Nanobody variants against a GAF domain-containing protein

The target is a GAF domain-containing protein from Nocardiaceae: MPDVYRAPMPNGVERALTYGLCGMSANDERSLRRIERFEQVADGSFVWTRTEHGEYFLGRISGPLREDHSADAVASNMIFVRDCEWIGEPVPEHEVPAATLRTFARGGRNFQQTHDPQVGAESATVWRARGR

The starting nanobody, numbered sequentially along its chain, is: AVQLQASGGGFVQPGGSLRLSCAASGFTFRFSAWNWFRQAPGKEREFVSEIFSTSGSTYYADSVKGRFTISRDNSKNTVYLQMNSLRAEDTATYYCAKIGRNSEAGKHEEYWGQGTQVTVSS

Computed backbone of the complex, before any changes:
Amino acid sequence: MPDVYRAPMPNGVERALTYGLCGMSANDERSLRRIERFEQVADGSFVWTRTEHGEYFLGRISGPLREDHSADAVASNMIFVRDCEWIGEPVPEHEVPAATLRTFARGGRNFQQTHDPQVGAESATVWRARGR
Amino acid sequence: AVQLQASGGGFVQPGGSLRLSCAASGFTFRFSAWNWFRQAPGKEREFVSEIFSTSGSTYYADSVKGRFTISRDNSKNTVYLQMNSLRAEDTATYYCAKIGRNSEAGKHEEYWGQGTQVTVSS
């Protein structure tokens, strides 16, 4: 089963959905460990994000980590990025895995793996219904 | 298919103004951004400005901040670049691009217009 992540991407979701990206910024030494874990995410891993308006999107991460230090990437917290194929339409909340909803309800700002036994299969179901 | 046509280039004296426009034909994307780039002879293509279609957020290269203004008209599927206080260093071919997602192919798509020449000279 592919691993599943959530990516809040504060200020970065519009850029992510527009350019087909998943990403984060780095502000301190703890960021280096997060960046390393992000780089190690397997190609084809699922990722969920949520817009500031509460809409959920499902994507698949692929390709190598790269850095973007342009002013707009910095302003949107999208400095360290990987390619991500996002479903084009939001996923209705009742179709979003419950574990994913709980991770966003906690309000964290970090890229994190969702450690739920069902979340991989649930995400694959959403993906097949829309992205295939 | 999405086709982009850029226009509005020309010859202008230093300190003058030009307004570039670029219209796309075809459908619009839910999440998309317009970009302007420029390329002078013998130089690499460089970023000029970006506007996001939904939010209207804008970004500028440092070399043009305060002089250039990007805008868009979603009803006409058109982006504009108002260029004021032009300098000789702004002489270049200007290209518009639209980036967005409307494909099952798994990646965002980039559409580029043909360039329009801007020449700033006395």

All structures and binding effects here are model predictions, so experiments might show something different.

The first step evaluates S32I, and the resulting nanobody is predicted to bind about as tightly as the start. Ser32, in CDR1, only grazes the target's Thr18, and the larger isoleucine does no more. The binder's Arg101 gains a hydrogen bond to the backbone of target Leu17, without evident benefit. The start remains the running best.

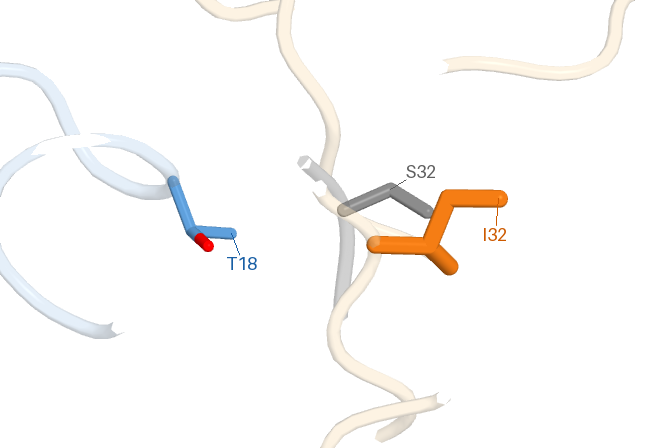
S32I beside target Thr18, with the old side chain gray, the new one orange and the target blue. Here and below, any dashes link polar atoms that lie close in one sampled model; a bond that most other predictions lack is treated as absent in the text.

Our model suggests that E50M with F52D severely hinders recognition of the target. In the running best, Glu50 forms a salt bridge with target Arg15 and a hydrogen bond to Tyr19, while Phe52 lies against the target's helical residues Glu14, Arg15, Thr18 and Tyr19. The variant cannot be placed reliably, so lost polar bonds and lost aromatic packing are both only possible causes. Neither mutation is kept.

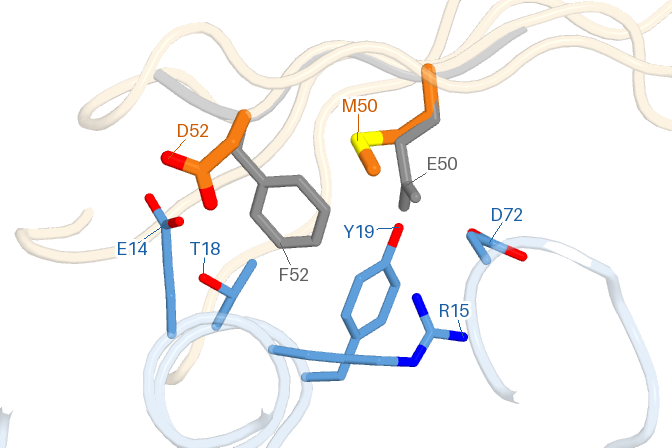
F52D and E50M laid onto the earlier pose, with target Glu14, Arg15, Thr18, Tyr19 and Asp72.

With F31M, S55T and Y59F applied, binding is expected to be reduced. Beforehand, Phe31 rests on target Leu17, Thr18 and Phe57, Ser55 hydrogen-bonds to target Glu14, and Tyr59 touches target Asp72. Each substitution looks mild, but together they remove a ring, add a branch and delete a hydroxyl. The new contacts are uncertain, and all three mutations are dropped.

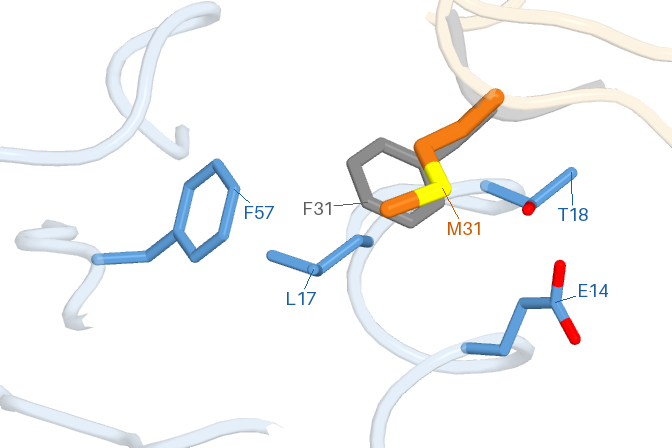
F31M with target Glu14, Leu17, Thr18 and Phe57.

The model says E50D with T54L weakens the interface, so the running best stands. Aspartate keeps the charge of Glu50 but is one carbon shorter, and may struggle to reach target Arg15 and Tyr19. Thr54 only brushes target Glu14, although without a dependable pose the bulkier leucine cannot be ruled out as the cause.

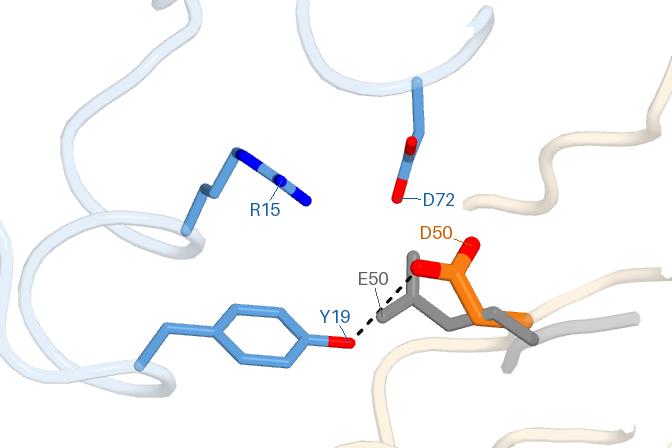
E50D with target Arg15, Tyr19 and Asp72.

F52S with E104Y appears highly detrimental to predicted binding, and the pair is discarded. The binder's Glu104 has no lasting target contact to lose, whereas serine is far too small to cover the helix as Phe52 does. That points toward position 52, though the variant yields no trustworthy structure to check.

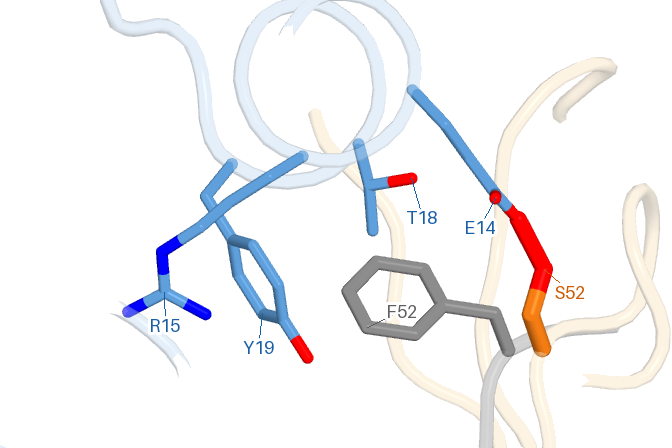
F52S with target Glu14, Arg15, Thr18 and Tyr19.

The variant carrying R30A, S55G and R101K is compared with the running best, and its predicted binding is judged worse. Arg30 normally forms salt bridges with target Glu55 and Glu89, which alanine cannot do. Glycine lacks the hydroxyl that Ser55 offers target Glu14, and lysine may not reproduce the fit of Arg101 along target Trp86, Ile87 and Gly88. The pose is unresolved and the effects cannot be separated. None is carried forward.

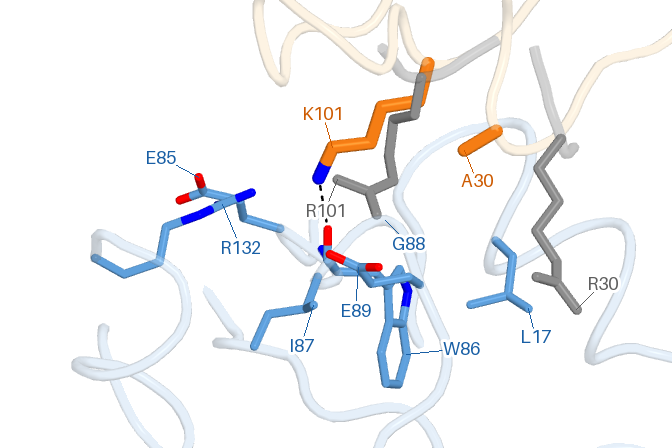
R101K and R30A with target residues including Trp86, Ile87, Gly88 and Glu89.

It is F31G that is evaluated next, and the result is a far looser predicted binder than the running best. Glycine removes the whole side chain that sits on target Leu17, Thr18 and Phe57, and the model no longer settles on a pose. This lone mutation, which is rejected, suggests that covering that largely hydrophobic patch matters.

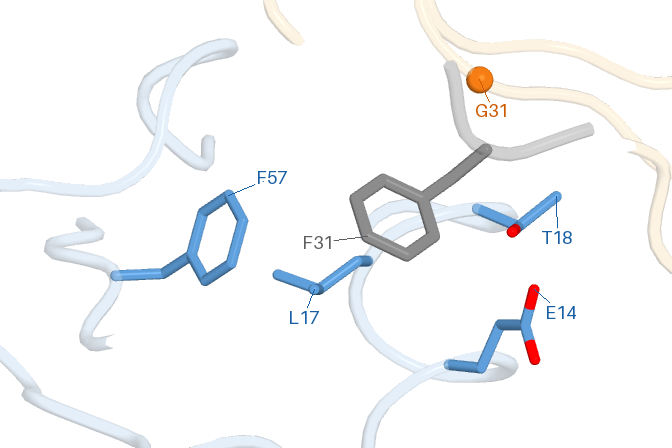
F31G with target Glu14, Leu17, Thr18 and Phe57.

Our model suggests that S32Q with F52E greatly hinders recognition, leaving the running best unchanged. Position 32 is peripheral and has already tolerated isoleucine, so suspicion again falls on the loss of Phe52. No reliable pose emerges, but glutamate would replace a broad ring with a negative charge near target Glu14.

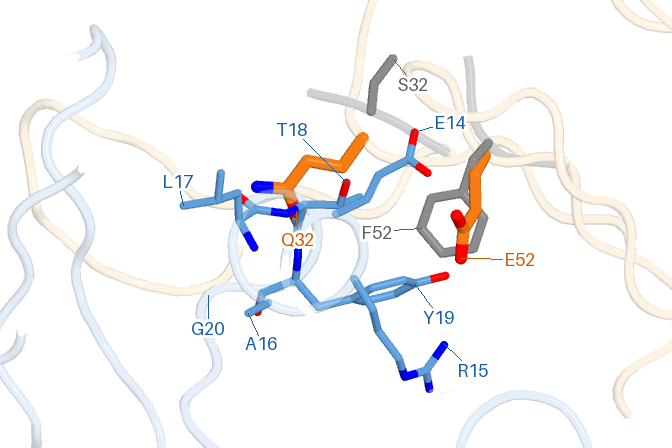
F52E and S32Q laid onto the earlier pose, with target residues Glu14 through Gly20.

With F52K, S55N and H108Y applied, modelled binding is reduced, and the set is dropped. These mutations alter the binder's Phe52 on the helix, Ser55 at target Glu14 and His108 against target Tyr19. The loss is smaller than in the other Phe52 variants, perhaps because lysine's long chain preserves some packing, but the companion mutations and an uncertain pose leave this open.

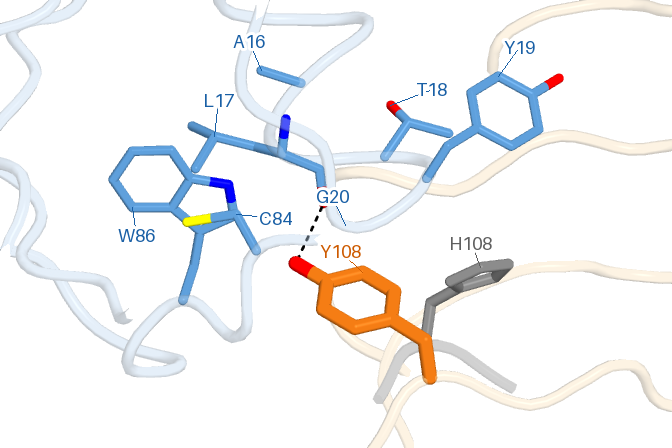
H108Y with target residues including Leu17, Tyr19, Gly20 and Trp86.

The model says F31Y with R101S strengthens the interface, and this variant becomes the running best. Tyr31 keeps a ring against target Leu17 and Phe57, touches Glu14 and adds a hydrogen bond to Glu55. Ser101 gives up the arginine's contacts around target Trp86 and bonds instead to the backbone of Leu17 and Thr18. Elsewhere, Ile99 gains packing with target Thr18, while Arg30 loses its salt bridge to target Glu55. Neither mutation can take the credit alone.

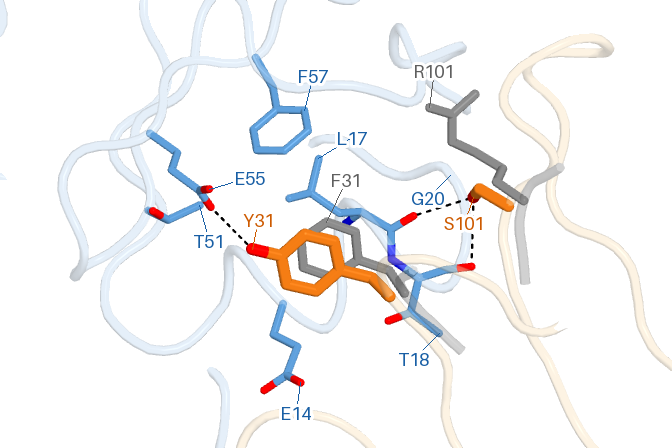
F31Y and R101S with target residues including Leu17, Thr18, Glu55 and Phe57.

F29Q appears beneficial to predicted binding and joins the running best. Neither side chain at this CDR1 position holds a steady contact with the target. Arg30 regains target Glu55 and Ala33 meets target Tyr19, but Tyr31, Glu50 and Ile99 lose their respective links to target Glu55, Arg15 and Thr18. The loop may shift, but these contacts do not clearly explain the gain.

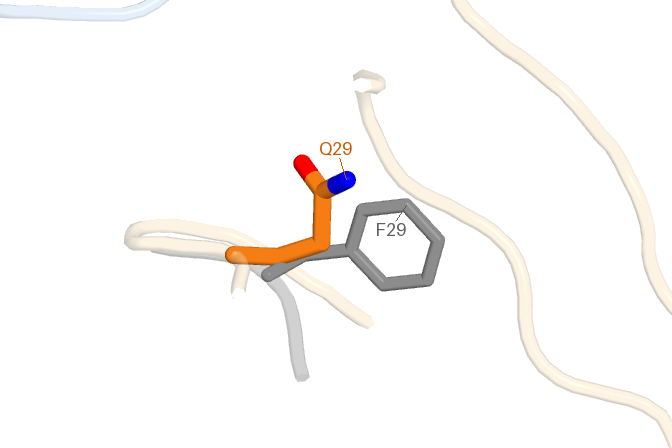
F29Q, with no target residue close enough to be drawn.

The variant with S101R, S103K and G106E is weighed against the running best, and its computed binding is judged better. Ser101 by now has no stable contact, whereas the restored arginine hydrogen-bonds to the backbone of target Trp86 and Arg132 and lies along Ile87 and Gly88. Glu106 rests against target Arg132, which glycine only skims, and brings a complementary charge. Position 103 has no steady partner before or after. All three mutations are carried forward.

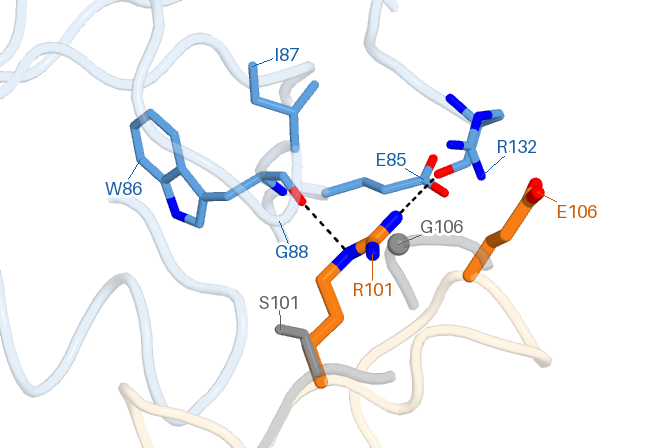
S101R and G106E with target Glu85, Trp86, Ile87, Gly88 and Arg132.

This step evaluates E50R, and the resulting nanobody is predicted to bind more loosely than the running best. Arg50 keeps the hydrogen bond to target Tyr19 and turns a like-charge encounter with target Asp72 into a salt bridge, while Arg101 gains another with target Glu85. However, Arg50 also sits close to target Arg15, and that repulsion may outweigh both gains. Glu50 stays.

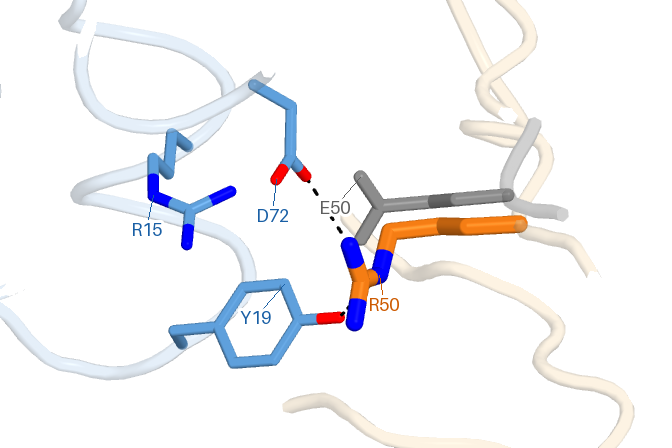
E50R with target Arg15, Tyr19 and Asp72.

Our model suggests that Y31L, I99E and E106G together sharply hinder recognition, and they are set aside. Leucine removes the ring facing target Leu17 and Phe57, glutamate puts a charge where Ile99 meets target Tyr19, and glycine deletes the side chain touching target Arg132. Any of these could contribute, and there is no credible pose to distinguish them.

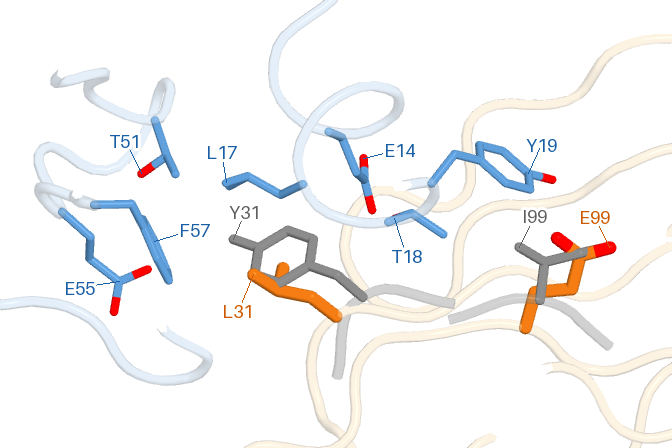
Y31L and I99E with target residues including Leu17, Tyr19 and Phe57.

With K103S applied, binding is expected to fall, so Lys103 is retained. This reversal isolates the lysine as useful, although neither it nor serine contacts the target steadily. The binder's Arg101 now lies near the like-charged target Arg132, so the effect may be indirect, through loop shape or longer-range electrostatics.

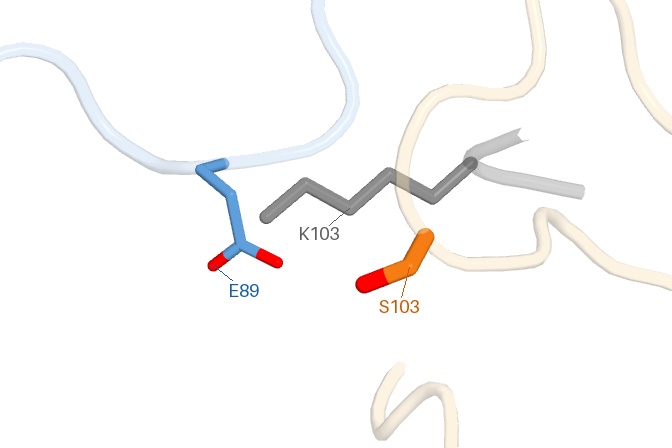
K103S, with the old binder laid onto the new pose and target Glu89 drawn.

The model says I99P, R101V and E106D leave the interface about as strong as before. Pro99 preserves nonpolar packing against target Tyr19, while Val101 loses the arginine's contacts. Asp106 forms a salt bridge with target Arg132 but also presses against the like-charged Glu85, and Arg30 picks up target Pro90. Gains and losses plausibly cancel, and the running best is unchanged.

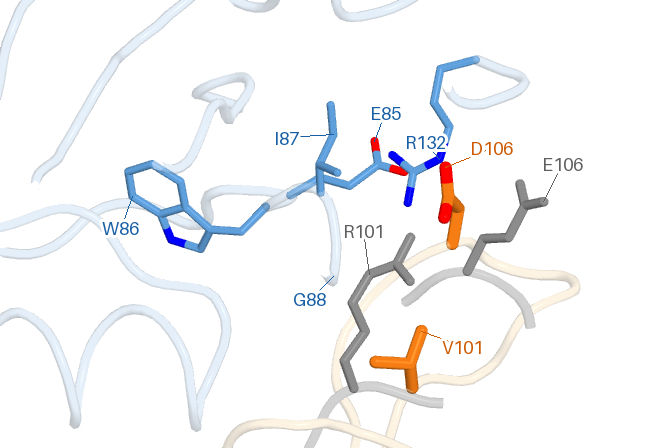
R101V and E106D with target Glu85, Trp86, Ile87, Gly88 and Arg132.

The combination of R30H, S55I and I99E appears strongly detrimental to modelled binding and is not kept. Histidine is a poor substitute for Arg30 in the salt bridge to target Glu55, and isoleucine lacks the Ser55 hydroxyl that meets target Glu14. The new pose is uncertain. Both variants containing I99E fare very poorly, which hints that a negative charge is unwelcome there, though neither isolates it.

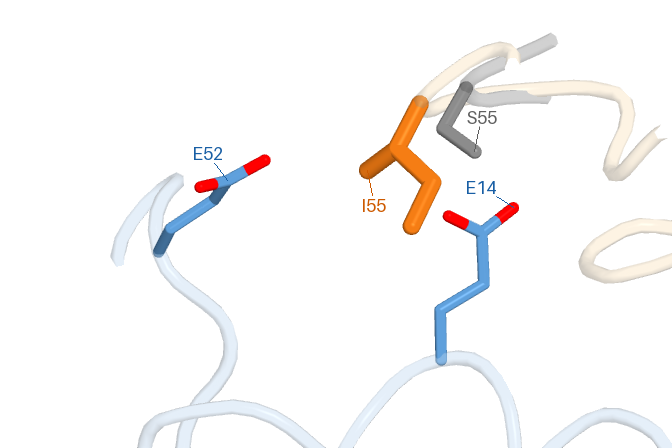
S55I with target Glu14 and Glu52.

The overall best design differs from the start by F29Q, F31Y, S103K and G106E. It is predicted to bind far better, with moderate confidence in its modelled interface. Its sequence is: AVQLQASGGGFVQPGGSLRLSCAASGFTQRYSAWNWFRQAPGKEREFVSEIFSTSGSTYYADSVKGRFTISRDNSKNTVYLQMNSLRAEDTATYYCAKIGRNKEAEKHEEYWGQGTQVTVSS

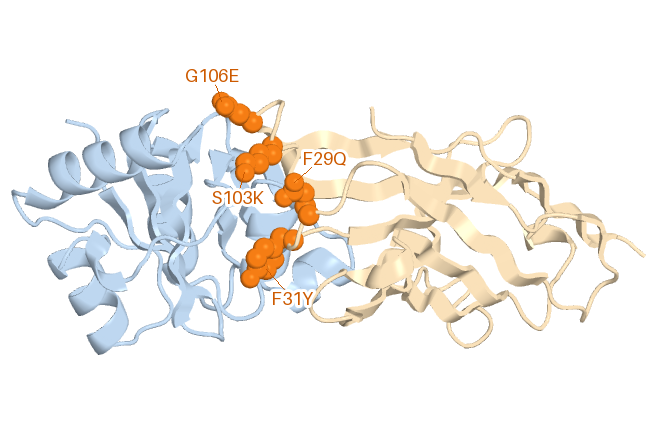
The final complex, with the target pale blue, the binder pale orange and side chains that differ from the start as orange spheres.

The predictions favor a binder that covers the target's helix from Glu14 to Tyr19 with aromatic rings: phenylalanine at binder position 52, and tyrosine or phenylalanine at 31, which also reaches target Phe57. Around target Tyr19, the best design supplies hydrogen bonds from Asn35 and Glu50 and packing from His108 and a nonpolar residue at 99. Ser55 pairs with target Glu14, and Arg30 with target Glu55.

CDR3 seems more adaptable near target Trp86 and Arg132, where Arg101 with Glu106 is one workable arrangement. Gln29 and Lys103 are favored even without steady contacts. The predictions argue against stripping the ring from position 31, reversing the charge at 50 or returning 103 to serine. On the less direct evidence of combined mutations, they also disfavor polar or charged residues at 52, replacing Ser55, and glutamate at 99.